Researcher: The binder covers a largely hydrophobic, mostly helical surface on a lantibiotic dehydratase C-terminal domain-containing protein from Bacillales.

The target is: MWRSYHIYTSNRKMFLQILDNLQNEYYNSKFFFVQYVDPIGFHFRLRVQSVEQQNIELKINEYFGNIRILKKVYDPEYTLFMDSLPIYEEYSVELTKFLVSYRDIPPHSYIEDIIKMLLEHFRCNN

The starting design, a 74-residue minibinder, is: MTKKEQLQVIKAATYIVIRQKSDDGEAQAFYDELMEEYEDDEEEQKALRKGLAIALEIMIEAIKRFRKELEEEQ

The predicted pose of the binder on its target:
């Protein structure tokens, strides 16, 4: 079961540093995030799947301190993904691990590499 | 895989990338434009969703390889 935490900060570096701590402390748990803007403001939506969910929630509140956090039911866009939702979740977890590990490298460059690999995949499979 | 099928996979991958770089509103607008293009064509909508699944699997492999390559550079 996934839970979603809406964390209202624009400090991406701090967010990724805290997520690194969470991933290391709870290495058997799954984490991913997306970014969003609503009437309250810009925020990160941290999605967590774990058997240690209650402990992770306490750590999230501890790490982010007085930053506003709203706990939400995980509401994936199932009409968009349908049967691909589990695969999207796996992709999101792997991407999050990558972004955390390489948070000091500008992330814009990985998009070009992904597209390049897709094109090479088609070339090899034609 | 035909060139038409490859194009659907590339469109799906583009959507996923936009979703990760932008808020959900931009991603939803792009998806809505795609679905409007194939309105009333159930077979094309099935092909687009199949392309989405293929794109996601390729992108997972790409991220894992990229991470492994960066680890080997250190």

Modeller: Every structure and outcome here comes from a structure prediction model, with no binding measurements behind it.

Researcher: What does L56M do in binder helix 3?

Modeller: It is predicted to be tolerated, without benefit, so leucine stays. Methionine keeps leucine's contacts with target Ile87, Tyr88 and Tyr91 and adds Phe81, but contacts elsewhere with target Phe122 are lost.

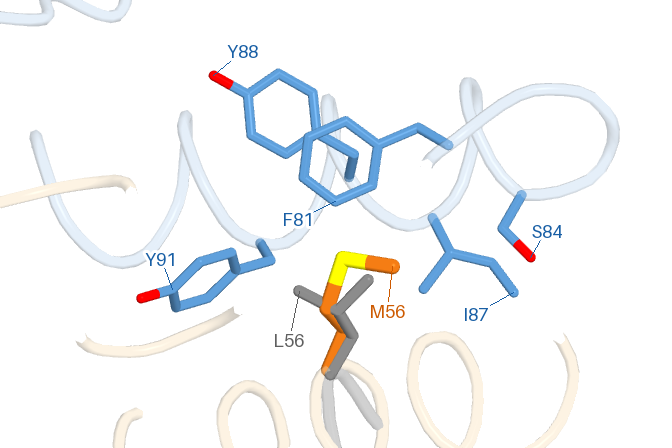
L56M beside target Phe81, Ile87, Tyr88 and Tyr91, with the old side chain gray, the new orange and target residues blue. Each close-up shows one of several predicted models, with close polar atoms joined by dashes; the text counts only contacts that most of the models share.

Researcher: And V17A with L52F?

Modeller: This mutant underperforms in silico and cannot be placed reliably. Binder Val17 originally grazes target Ile111, while binder Leu52 rests against target Phe81. A larger ring might crowd that spot, but either change could be responsible.

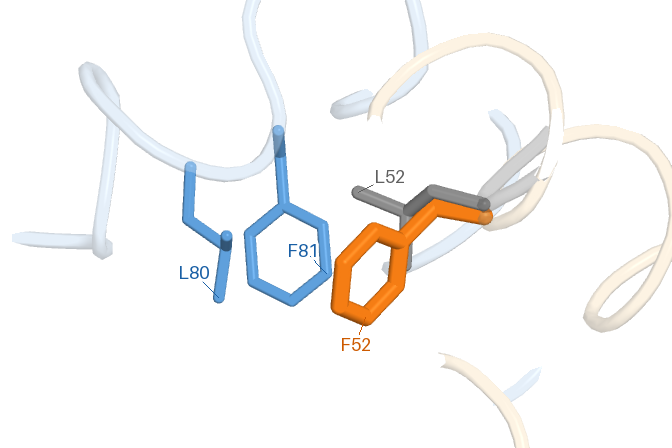
L52F beside target Leu80 and Phe81.

Researcher: What about I58D in helix 3?

Modeller: The calculation disfavors it and finds no dependable pose. The isoleucine lies against target Leu118 and His121, where a carboxylate would probably shed water without enough compensation.

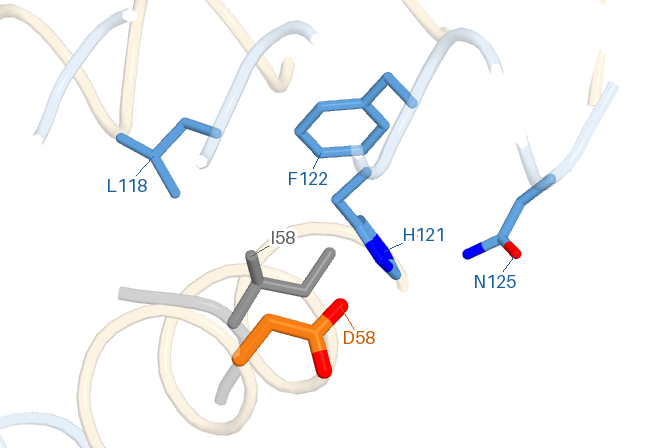
I58D near target Leu118, His121 and Phe122.

Researcher: I60L with F66M, in the same helix?

Modeller: The modelled interface improves, making this the best design so far. Binder Leu60 retains target Glu90 and Tyr91 and adds Glu94, while binder Met66 meets target Phe98 and Asp113 as phenylalanine does. The new shapes may fit better, though neither earns separate credit.

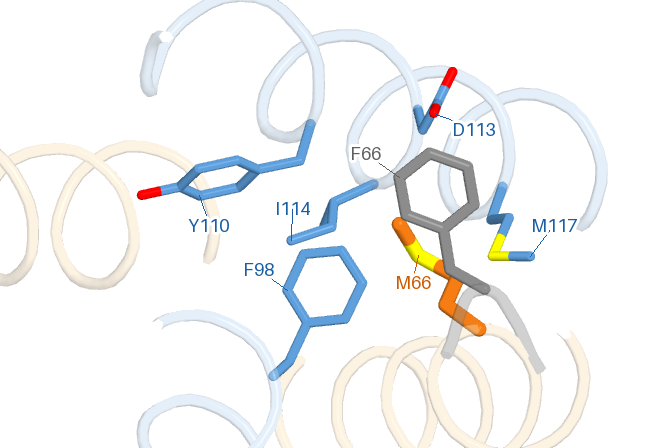
F66M near target Phe98, Tyr110 and Asp113.

Researcher: S22A with D23N, in the loop after helix 1?

Modeller: The pair is predicted to be neutral and is not kept. Serine and alanine both just brush target Gln35, and asparagine loses aspartate's faint contacts with target Gln35 and Phe42. These side chains seem to contribute little.

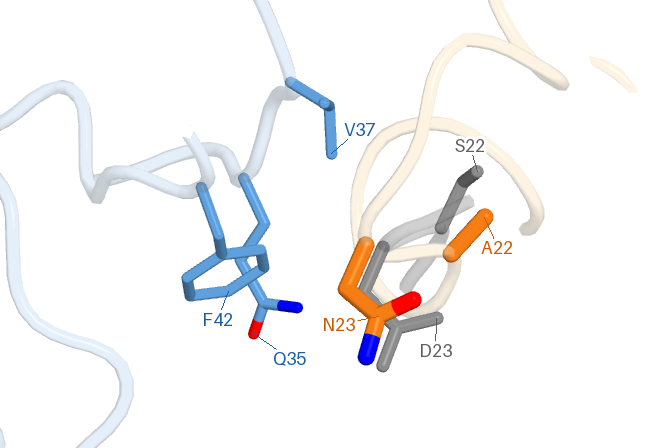
S22A and D23N near target Gln35, Val37 and Phe42.

Researcher: How do L48M and L56I fare in helix 3?

Modeller: They are expected to give a weaker binder. Position 48 loses its light touch on target Leu80. Binder Ile56 still meets target Ile87, Tyr88 and Tyr91 and adds Phe81, so the contacts offer no clear explanation.

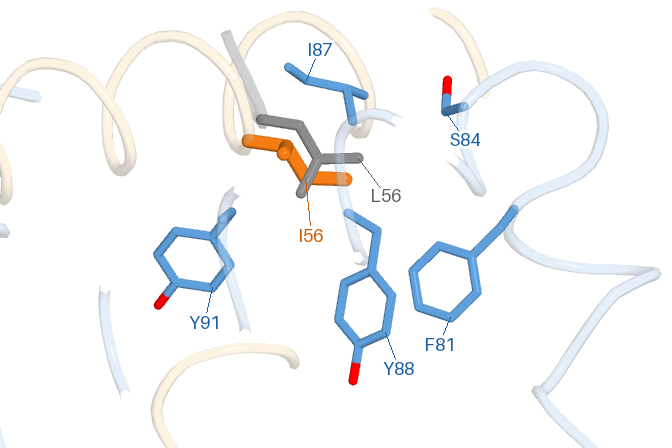
L56I among target Phe81, Ile87, Tyr88 and Tyr91.

Researcher: T14I with I16P, in helix 1?

Modeller: This mutant outperforms the best design so far in silico, and both changes carry forward. Binder Ile14 reaches target Ile115, whereas threonine has no steady partner. Position 16 extends from target Tyr91 to Phe81 and Tyr88 too. Added hydrophobic packing may outweigh a lost salt bridge between binder Arg19 and target Glu77.

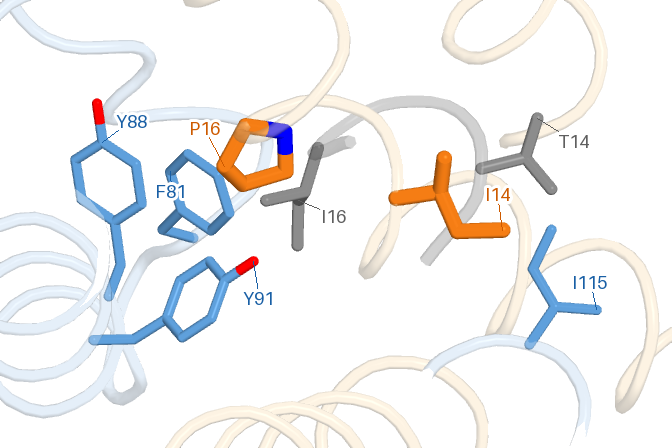
T14I and I16P with target Phe81, Tyr88, Tyr91 and Ile115.

Researcher: What happens with I63F in helix 3?

Modeller: It is predicted to be highly advantageous and becomes the best design so far. Phenylalanine keeps isoleucine's contacts with target Tyr91, Leu95, Phe98 and Ile114, and trades Glu94 for Tyr110. The ring probably fills this aromatic pocket more fully. Elsewhere, the backbone of binder Ala13 gains a hydrogen bond to target Tyr91.

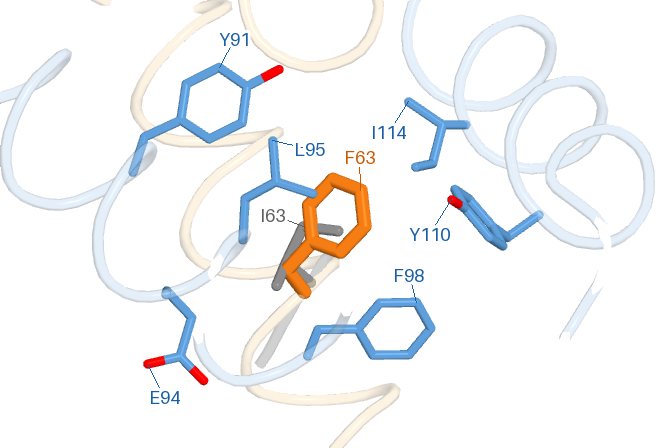
I63F among target Tyr91, Leu95, Phe98, Tyr110 and Ile114.

Researcher: And P16D in helix 1?

Modeller: The calculation strongly disfavors it, leaving the binder's placement uncertain. Proline sits against target Tyr88 and Tyr91. Since isoleucine also packs here, the likely problem is putting a charge against aromatic rings.

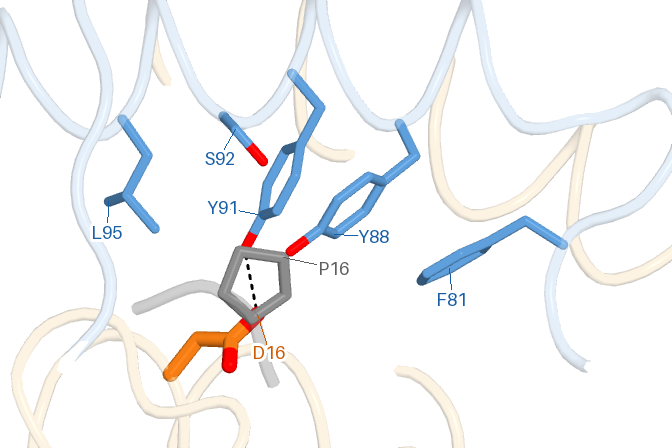
P16D near target Phe81, Tyr88 and Tyr91.

Researcher: R19Q, further along that helix?

Modeller: It is predicted to be tolerated, with no gain, so arginine stays. Glutamine preserves packing with target Val34 and the backbone hydrogen bond with Gln35. It loses target Tyr36 and arginine's other bond to Gln35, but new hydrogen bonds to target Glu77 and Tyr88 may compensate.

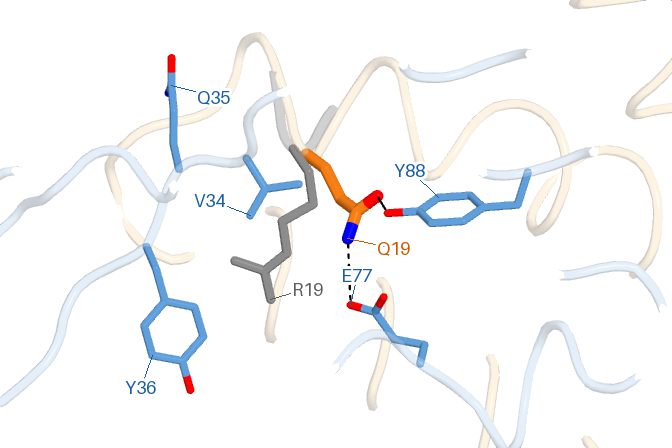
R19Q with target Val34, Gln35, Glu77 and Tyr88.

Researcher: What if R19Q comes with Q20I?

Modeller: The modelled interface deteriorates. Binder Gln20 hydrogen-bonds to target Thr96 and the backbones of Phe33 and Ser92, while isoleucine only leans on target Leu95 and Ile111. Binder Gln19 now bonds to target Tyr91. Because R19Q alone is neutral, losing position 20's polar contacts is the likelier cause.

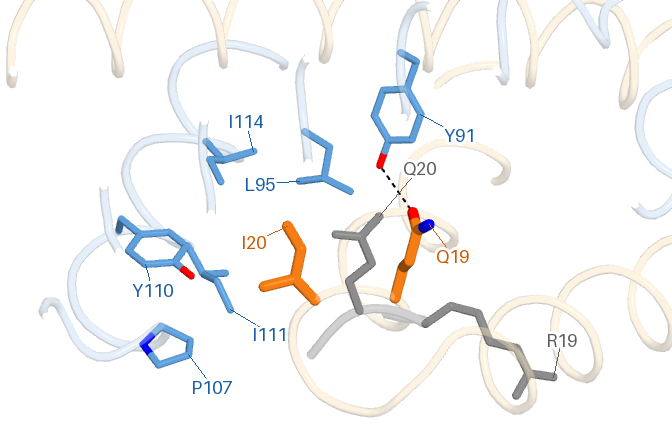
R19Q and Q20I near target Tyr91, Leu95 and Ile111, with the old binder laid onto the new pose.

Researcher: R67F, late in helix 3?

Modeller: It underperforms in silico. Arginine forms a salt bridge with target Glu94 and lies along Lys97, Phe98 and Tyr102. Phenylalanine contacts only target Lys97 and Ser101. Removing a positive charge near that lysine apparently does not repay the losses.

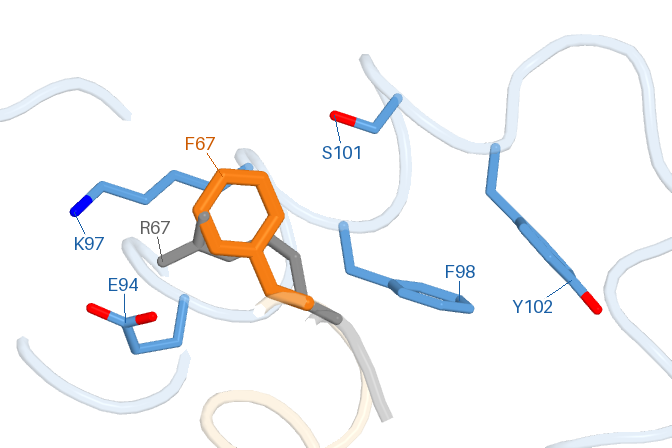
R67F near target Glu94, Lys97, Phe98 and Tyr102.

Researcher: D24L in helix 2, together with F63A?

Modeller: This is expected to be a much weaker binder. Position 24 keeps target Tyr36 and Val37 and adds Phe42, but loses its hydrogen bond to Val37's backbone. Binder Ala63 reaches only target Tyr91 and Glu94, abandoning most of the aromatic pocket. That vacancy plausibly matters, although D24L may contribute.

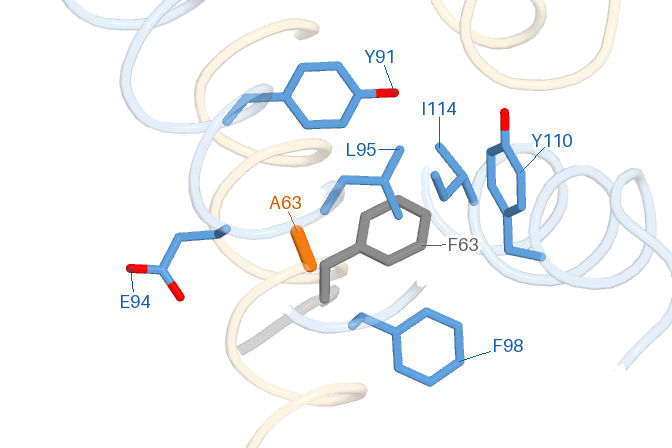
F63A among target Tyr91, Glu94, Phe98 and Tyr110.

Researcher: Q6F with I10A, early in helix 1?

Modeller: The pair is predicted to be very damaging. Phenylalanine adds target Leu119 to glutamine's contact with Phe122, but alanine loses isoleucine's hold on target Leu118, Leu119 and Phe122. Bulk at position 6 seemingly cannot replace that packing, though neither change is isolated.

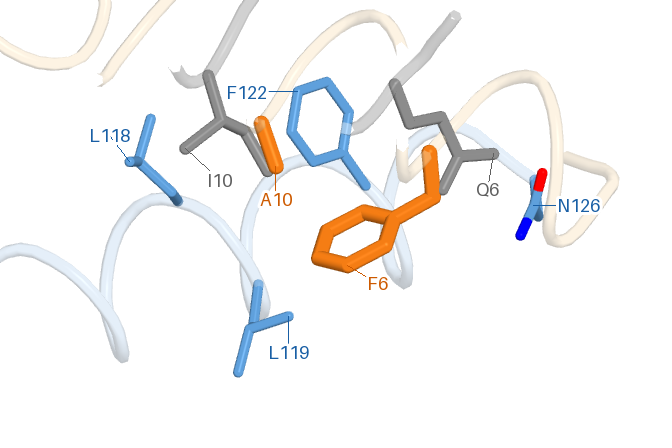
Q6F and I10A beside target Leu118, Leu119 and Phe122.

Researcher: What does M59A do in helix 3?

Modeller: The calculation is indifferent, so methionine stays. Alanine keeps target Tyr91 and Ile114 but loses Leu118. Binder Ile14 gains contacts with target Ile111 and Ile114, perhaps making up for the smaller side chain.

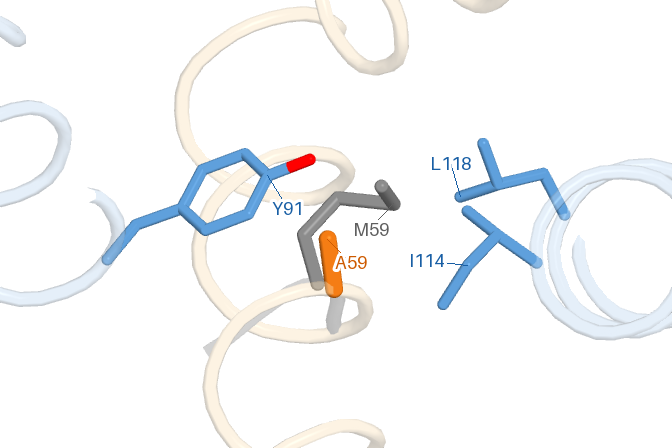
M59A beside target Tyr91, Ile114 and Leu118.

Researcher: A13D with L56I?

Modeller: This mutant underperforms badly in silico, with no trustworthy pose. Beforehand, binder Ala13 bonds through its backbone to target Tyr91, and binder Leu56 nestles among target Phe81, Ile87, Tyr88 and Tyr91. A buried charge, altered branching or both could be responsible.

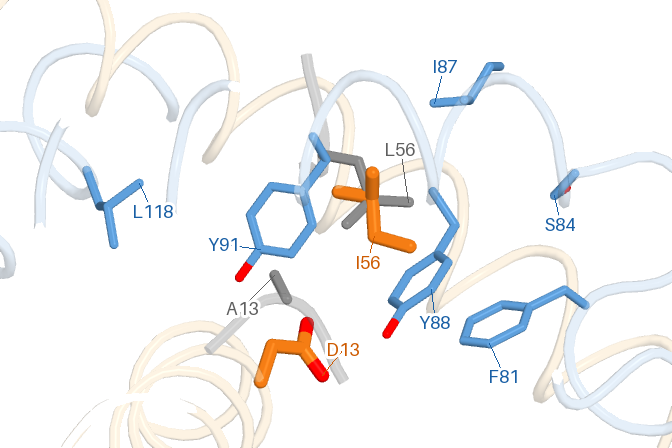
A13D and L56I with target Phe81, Tyr88, Tyr91 and Leu118.

Researcher: And L52V with L56I?

Modeller: The modelled interface deteriorates sharply. Valine keeps leucine's contact with target Phe81, but position 56 retains only target Tyr91, and binder Tyr15 loses target Glu77 and Leu80. Both new residues branch close to the backbone, which may suit this helix poorly.

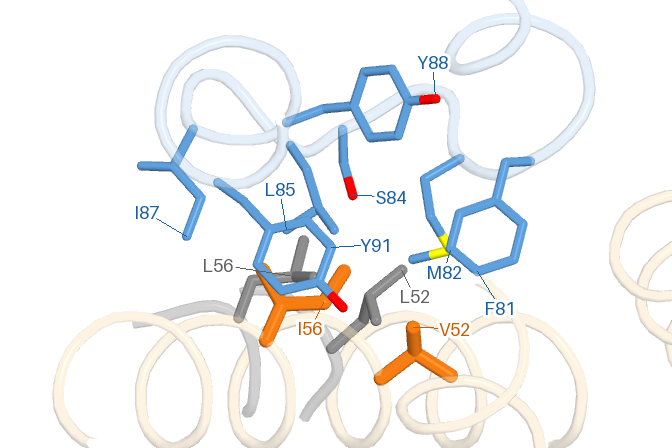
L52V and L56I near target Phe81, Ile87, Tyr88 and Tyr91.

Researcher: Which design is best overall?

Modeller: The one carrying T14I, I16P, I60L, I63F and F66M. It far outperforms the start in silico, and its interface is confidently predicted.

Its sequence is: MTKKEQLQVIKAAIYPVIRQKSDDGEAQAFYDELMEEYEDDEEEQKALRKGLAIALEIMLEAFKRMRKELEEEQ

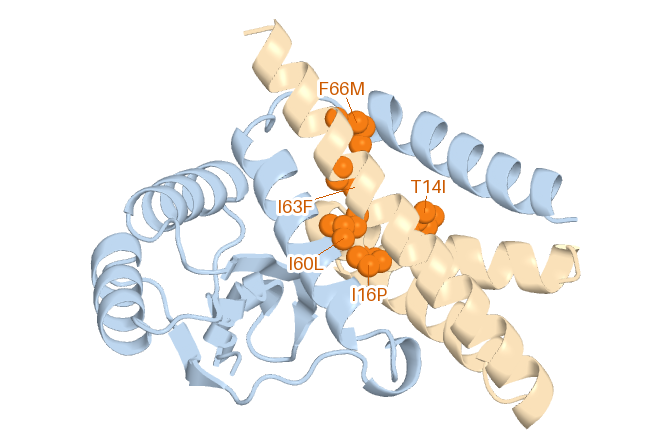
The final complex, with the target pale blue, the binder pale orange and side chains differing from the start as orange spheres.

Researcher: What does this target want from a binder?

Modeller: The predictions favor hydrophobic packing from binder helices 1 and 3, most clearly phenylalanine at 63 among target Tyr91, Phe98 and Tyr110. Around it, they favor nonpolar binder residues: Ile10, Leu52, Leu56 and Ile58, plus Ile14 with Pro16 and Leu60 with Met66, which are supported as pairs. They also favor polar anchors, with binder Gln20 hydrogen-bonding to the target and binder Arg67 pairing with target Glu94.

Binder positions 19, 22, 23 and 59 appear more forgiving. The predictions argue against aspartate at 16 or 58, hydrophobic replacements for the polar anchors and, from paired changes only, alanine at 10 or 63 and aspartate at 13. Position 56 tolerates methionine, but every mutant with isoleucine there is disfavored, always alongside another change.